# Shaping a minibinder against an archaeal nuclease domain

The surface this binder covers is a stretch of the target's beta strands, bordered by helix and loop residues, where hydrophobic side chains lie among histidines and charged groups. The target is an archaeal Phage-Barnase-EndoU-ColicinE5/D-RelE like nuclease 3 domain-containing protein, possibly just one domain of it.

Target sequence: MDVIIFEVNDKTGRKIRLTKRAWTHIREEHPEIVDPEEIAKVLKMPNKILSSDRDDSVGWYFLYKKERKEYLKVSAKYLNGEGFIITAHHTTKLQ

Starting binder, 63 residues: MVTVKLRVDVETGDTFAFVYDDGKEIDVYVFPLSMPPEAILREAERLGEGLVERWKREARLNQ

Modelled complex:
Amino acid sequence: MDVIIFEVNDKTGRKIRLTKRAWTHIREEHPEIVDPEEIAKVLKMPNKILSSDRDDSVGWYFLYKKERKEYLKVSAKYLNGEGFIITAHHTTKLQ
Amino acid sequence: MVTVKLRVDVETGDTFAFVYDDGKEIDVYVFPLSMPPEAILREAERLGEGLVERWKREARLNQ
């Protein structure tokens, strides 16, 4: 069983977890993302939520970060009414 | 250059395809467990413009 860094309800009430495995991936690939609470904020108060075109069990959450002039995008896999984070990164595109 | 790294998710059995542009992650796709491995590889090659880090366990992601 993987260690859970956090588990929060997103804006729609779905329980989404960040595991140590996903956090390790995010830290290695996106070293500017240093605080897991920033990811939790995206889930709770996104500017926009989209579904992946290829797989509607994959959700994308976007929150604009004024200091970076970019969105923080969080990608989650939904599973049986819950979900877990796959990755997070900054982007200028809502897609 | 767009490259793709594949990783099998231990919880679901799905394959995650992390997409990079010039070394920066820009997207992720999920291939379901029901998809044949050779079909997964073909889709990954299409996404990565012919460059795929094959079925590689991401040691950095697992540590």

All structures and binding effects described here are computed, and none has been measured. Each variant makes one substitution in the baseline, meaning the best binder so far.

1. Does Trp55 to Asn, in the binder's helix, make a better binder? Yes, it is predicted to. The tryptophan has no steady target contact, and the asparagine only grazes target Lys93. Elsewhere, binder Glu11 gains contact with target Leu79, while binder Glu25 loses a hydrogen bond to target His30 and binder Tyr29 leaves target Arg54. These shifts do not clearly explain the gain. Asn55 joins the baseline.

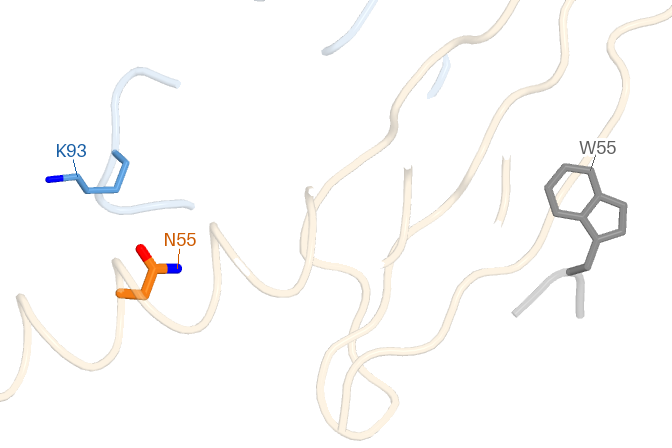
Trp55 to Asn near target Lys93, with the old binder laid onto the new pose, the old side chain gray, the new one orange and target residues blue. In every panel, a dashed line is a polar contact in that particular model; the text goes by what most predictions agree on, which may be fewer bonds.

2. Does the Asp9 to Met variant, altered in the first strand, bind less well than the baseline? No, it is predicted to bind about as well. Both side chains rest against target Phe84. Binder Glu11 loses its salt bridge to target Arg17 and its contact with target Leu79, and binder Asp14 replaces Thr12 in packing against target Lys77. Asp9 stays.

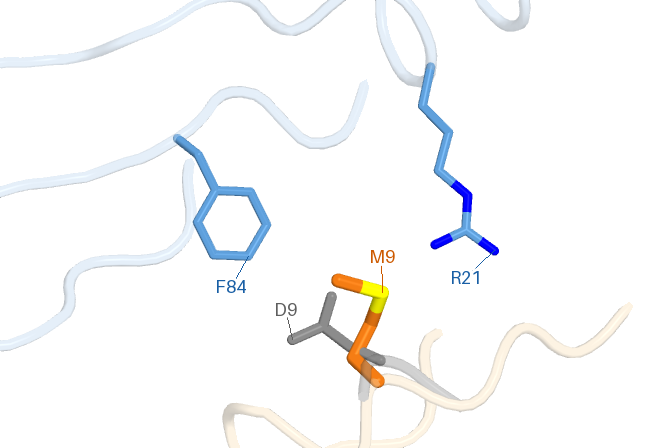
Asp9 to Met, with target Arg21 and Phe84.

3. What is the call on Asp14 to Tyr, in the second strand: keep, cut or indifferent? Keep; predicted binding improves. The aspartate forms a salt bridge with target Lys77 but also sits near the negative target Asp55. Tyrosine lies against Lys77 without that repulsion, which may account for the gain. New salt bridges also link binder Lys5 to target Glu29 and binder Asp9 to target Arg21, though Asp9 and Glu11 of the binder lose other contacts. Tyr14 is carried forward.

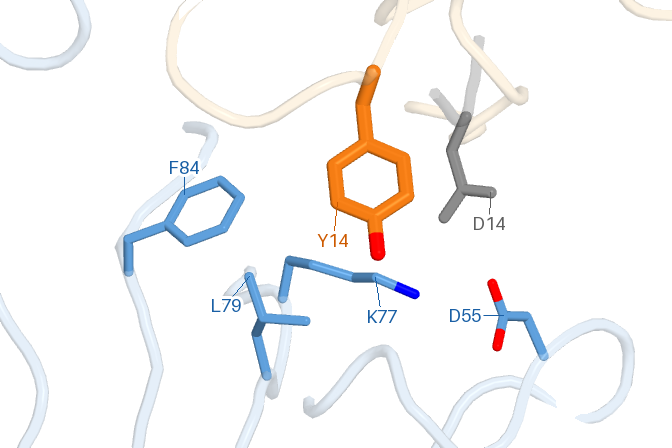
Asp14 to Tyr, with target Asp55, Lys77, Leu79 and Phe84.

4. How does Phe18 to His, in the second strand, alter the interaction? The modelled interaction is diminished. Phenylalanine covers target His25, Ile86 and Thr87. Histidine adds a hydrogen bond to His25 but gives up Ile86, and binder Glu25 loses its own bond to His25. The new polar contact seems a poor trade for the hydrophobic ring, and Phe18 remains.

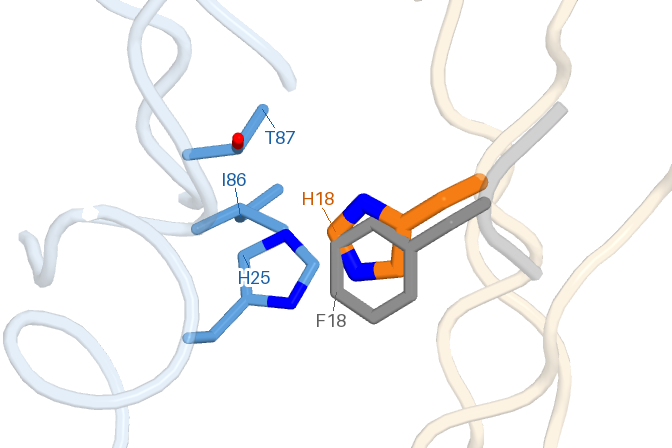
Phe18 to His, with target His25, Ile86 and Thr87.

5. Weaker or stronger: the binder with Glu25 to Pro, in the third strand? Much weaker, by prediction. The glutamate hydrogen-bonds to target His25, His30 and Thr87, whereas proline merely leans on target His30 and His89. Losing that network probably matters, and proline may also distort the strand. The baseline keeps Glu25.

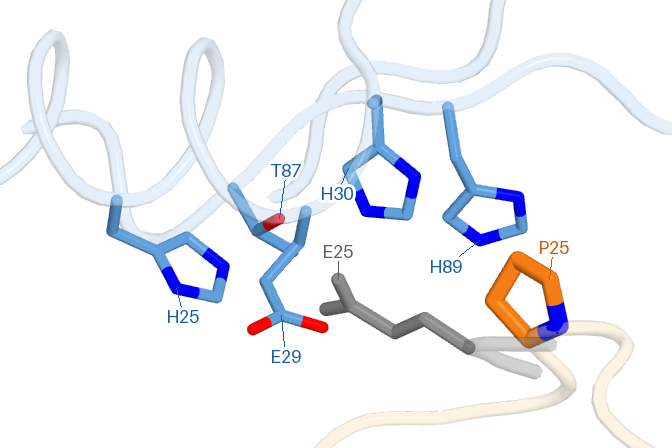
Glu25 to Pro, with target His25, Glu29, His30, Thr87 and His89.

6. Does Phe18 to Met make a better binder? No, the prediction is a far worse one. Methionine still meets target His25 and Thr87 but, like histidine, misses target Ile86. Hydrophobicity alone appears insufficient, and the broad, rigid phenyl ring may be what spans this patch. Phe18 stays.

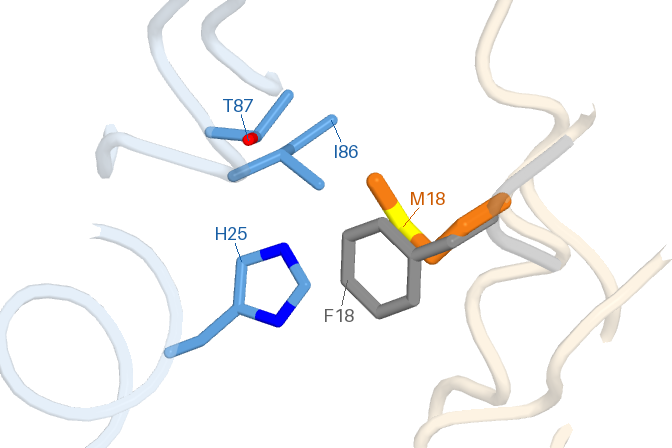
Phe18 to Met, with target His25, Ile86 and Thr87.

7. Does the Val28 to Ala variant, altered in the third strand, bind less well than the baseline? Yes, it is expected to bind less well. Valine sits against target Ile86 and Thr87, which alanine scarcely reaches. Trimming the branched side chain likely leaves this spot underfilled, so Val28 is retained.

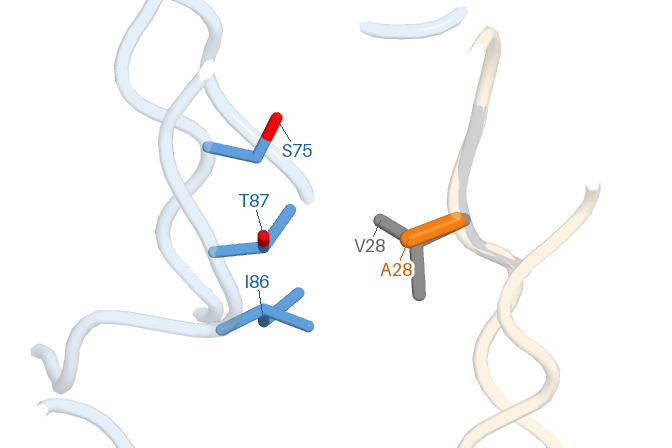
Val28 to Ala, with target Ser75, Ile86 and Thr87.

8. Keep, cut or indifferent: Asn55 to Trp, restoring the starting residue? Indifferent; computed binding is essentially flat. In this baseline, either side chain contacts target Lys93 and hydrogen-bonds to target Gln95. Asparagine's earlier advantage does not reappear, suggesting that it depends on the rest of the design. Asn55 stays.

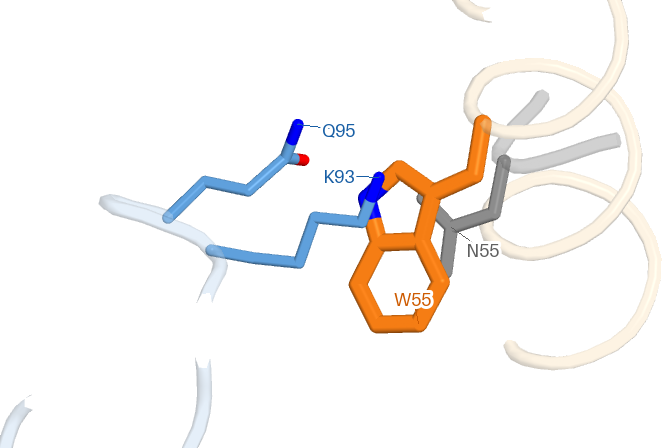
Asn55 to Trp, with target Lys93 and Gln95.

9. How does Arg7 to Pro, in the first strand, alter the interaction? The predicted interaction is greatly diminished. Arginine lies against target Arg21, while proline finds no steady partner. Target Arg54 also loses a backbone hydrogen bond with binder Val30 and contact with binder Phe31. Proline lacks the amide hydrogen used in strand pairing, so it may disturb the binder's sheet more widely. Arg7 remains.

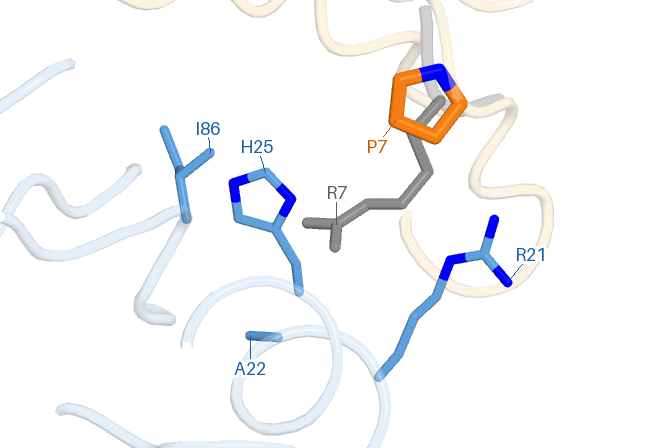
Arg7 to Pro, with target Arg21, Ala22, His25 and Ile86.

10. Weaker or stronger: the binder with Leu51 to Met, in the helix? Neither, as modelled. Leucine only brushes target Gln95, and methionine makes no lasting target contact. Exchanging similar hydrophobic residues at the fringe apparently matters little, and Leu51 stays.

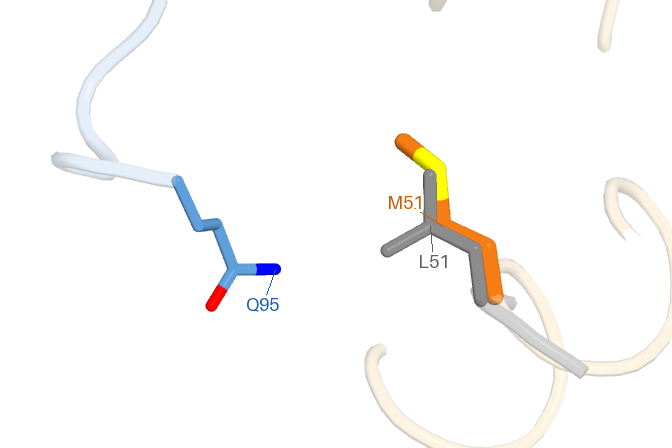
Leu51 to Met, with target Gln95.

11. Does Glu25 to Leu make a better binder? No, a far worse one is predicted. This variant cannot be placed reliably on the target, so its contacts are unknown. A leucine side chain cannot supply the glutamate's hydrogen bonds to target His25, His30 and Thr87, a plausible cause of the drop. Glu25 is retained.

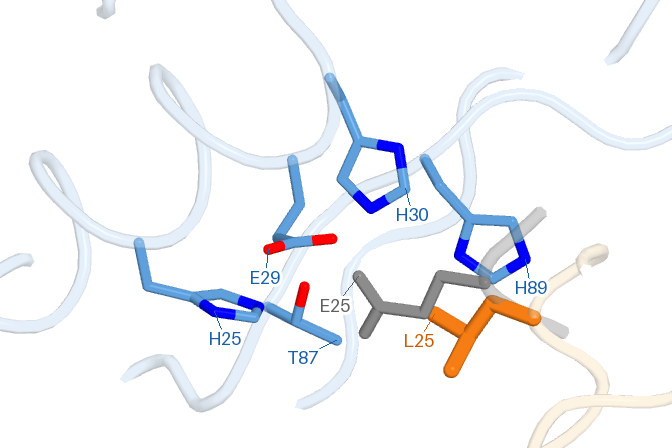
Glu25 to Leu, with target His25, Glu29, His30, Thr87 and His89.

12. Does the Asn55 to Leu variant bind less well than the baseline? Yes, less well in the prediction. Leucine touches target Gln95 but loses the hydrogen bond to it and the contact with target Lys93. Asparagine and tryptophan each provide both in this baseline, which may be why they fare alike and leucine trails. Asn55 stays.

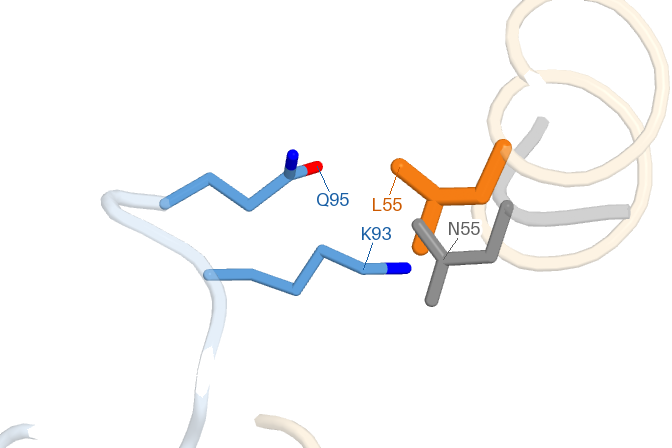
Asn55 to Leu, with target Lys93 and Gln95.

13. What is the call on Phe16 to Arg, in the second strand: keep, cut or indifferent? Cut; predicted binding worsens sharply. Phenylalanine rests on target Phe84 and Ile86, and with arginine no dependable bound arrangement emerges. A charge is costly to bury against such hydrophobic side chains, which probably explains the loss.

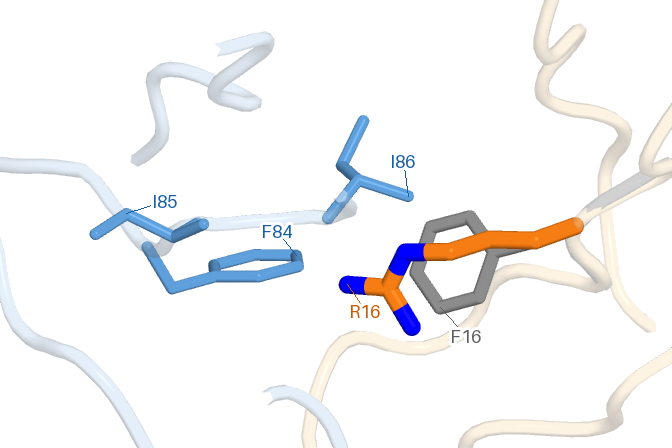
Phe16 to Arg, laid onto the earlier design's pose, with target Phe84, Ile85 and Ile86.

14. How does Leu47 to Asp, in the helix, alter the interaction? The computed interaction is enhanced. Leucine simply lies against target Arg54, whereas aspartate forms a salt bridge with it, and binder Glu43 gains one too. This pairing of charges seems to outweigh the lost backbone hydrogen bond between binder Val30 and the same arginine. Asp47 enters the baseline.

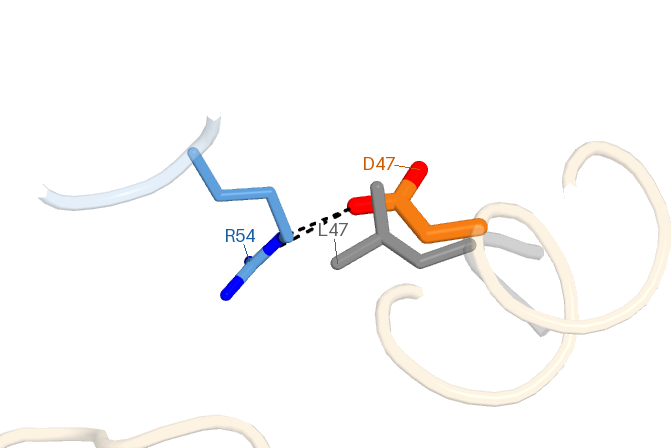
Leu47 to Asp, with target Arg54.

15. Weaker or stronger: the binder with Arg7 to Glu? Neither, by prediction. In this baseline the arginine only skims target Arg21, Ala22, His25 and Ile86. Glutamate settles against Arg21 and forms a salt bridge, yet brings no clear benefit, which the contacts alone do not explain. Tolerance of a charge reversal does suggest that proline's problem here concerns the backbone. Arg7 stays.

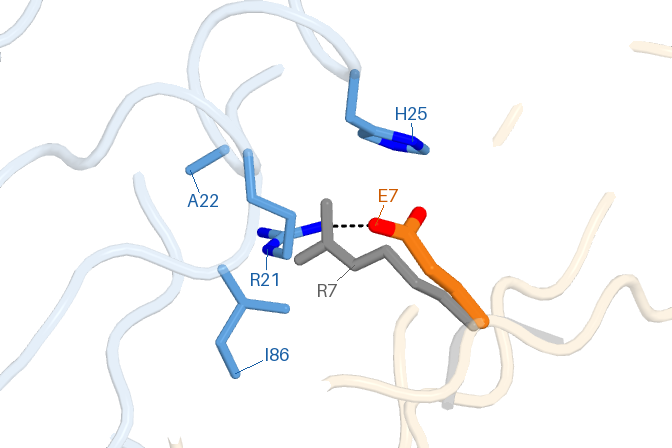
Arg7 to Glu, with target Arg21, Ala22, His25 and Ile86.

16. Does Lys24 to Arg, in the third strand, make a better binder? No, it is predicted to be about the same. Lysine forms a salt bridge with target Glu70, while arginine holds no steady target contact. That bridge appears to contribute little. The baseline keeps Lys24.

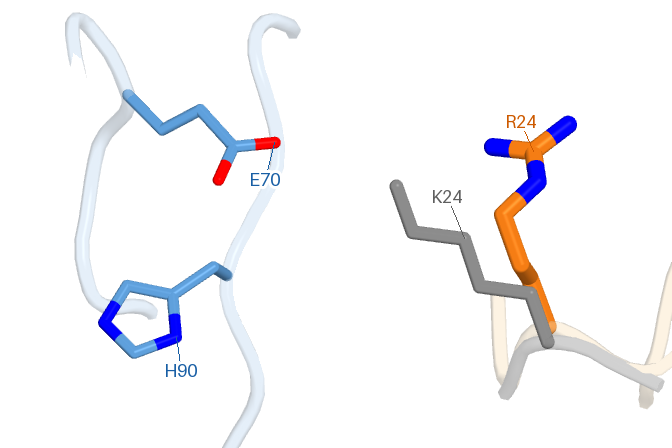
Lys24 to Arg, with target Glu70 and His90.

17. Does the Asp47 to Arg variant bind less well than the baseline? Yes, it is expected to bind far less well. The new arginine touches target Arg54, but the salt bridges from binder positions 43 and 47 are gone, and binder Arg46 now brings further positive charge close by. Repulsion is the likely cause, fitting the order at this position: acidic, then neutral, then basic. Asp47 remains.

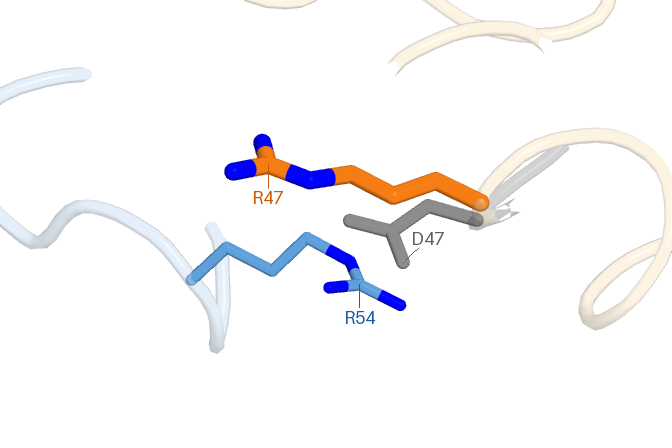
Asp47 to Arg, with target Arg54.

18. Keep, cut or indifferent: Glu25 to Asn? Cut; modelled binding worsens. Asparagine engages target His89 through packing and hydrogen bonds, including a backbone bond, but abandons target His25, His30 and Thr87. Its polar contacts may explain why it suffers less than proline or leucine, while it lacks glutamate's reach and charge.

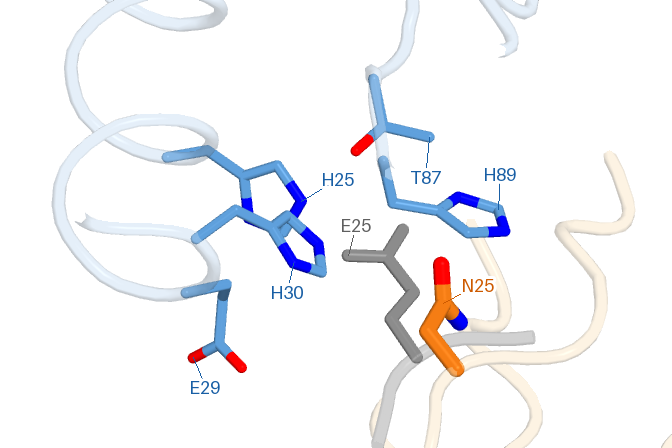
Glu25 to Asn, with target His25, Glu29, His30, Thr87 and His89.

19. How does Glu43 to Leu, in the helix, alter the interaction? The predicted interaction is greatly diminished. Glutamate forms a salt bridge with target Arg54 that leucine cannot make. Losing it may be the cause, but the variant's placement is too uncertain to show its contacts. Glu43 stays.

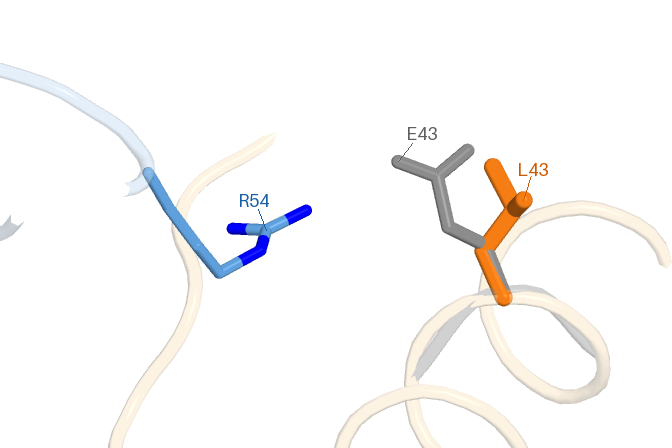
Glu43 to Leu, laid onto the earlier design's pose, with target Arg54.

The best design overall is variant 14, which carries Asp14 to Tyr, Leu47 to Asp and Trp55 to Asn. It is predicted to bind far better than the starting binder, and its interface is modelled with confidence.

Final sequence: MVTVKLRVDVETGYTFAFVYDDGKEIDVYVFPLSMPPEAILREAERDGEGLVERNKREARLNQ

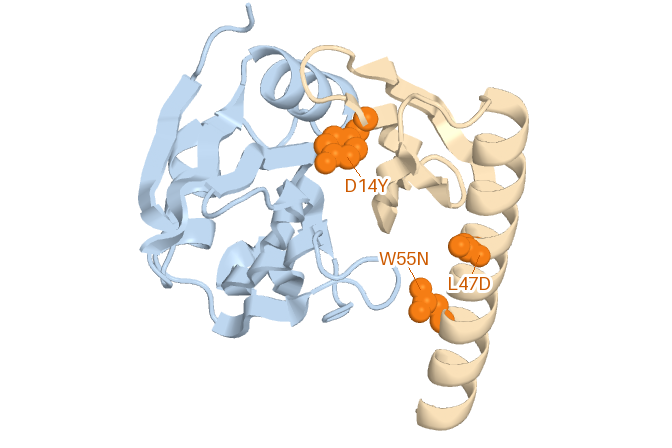
The whole final complex, with the target pale blue, the binder pale orange and side chains that differ from the start as orange spheres.

The predictions favor a binder whose strands cover target Phe84, Ile86 and Thr87 with well-fitted hydrophobic side chains: phenylalanine at binder positions 16 and 18, and valine at 28. Beside that patch, they favor glutamate at binder position 25, hydrogen-bonded to target His25, His30 and Thr87, and tyrosine over aspartate at 14, against target Lys77 and Phe84. On the binder's helix, they favor acidic residues at 43 and 47 facing target Arg54, and a side chain at 55 that can touch target Lys93 and hydrogen-bond to target Gln95.

Binder positions 9, 24 and 51 tolerate the substitutions tried, and 7 accepts either charge. The predictions argue against proline at strand positions 7 and 25, arginine on the hydrophobic patch, replacements that lose hold of target Ile86, and positive charge beside target Arg54.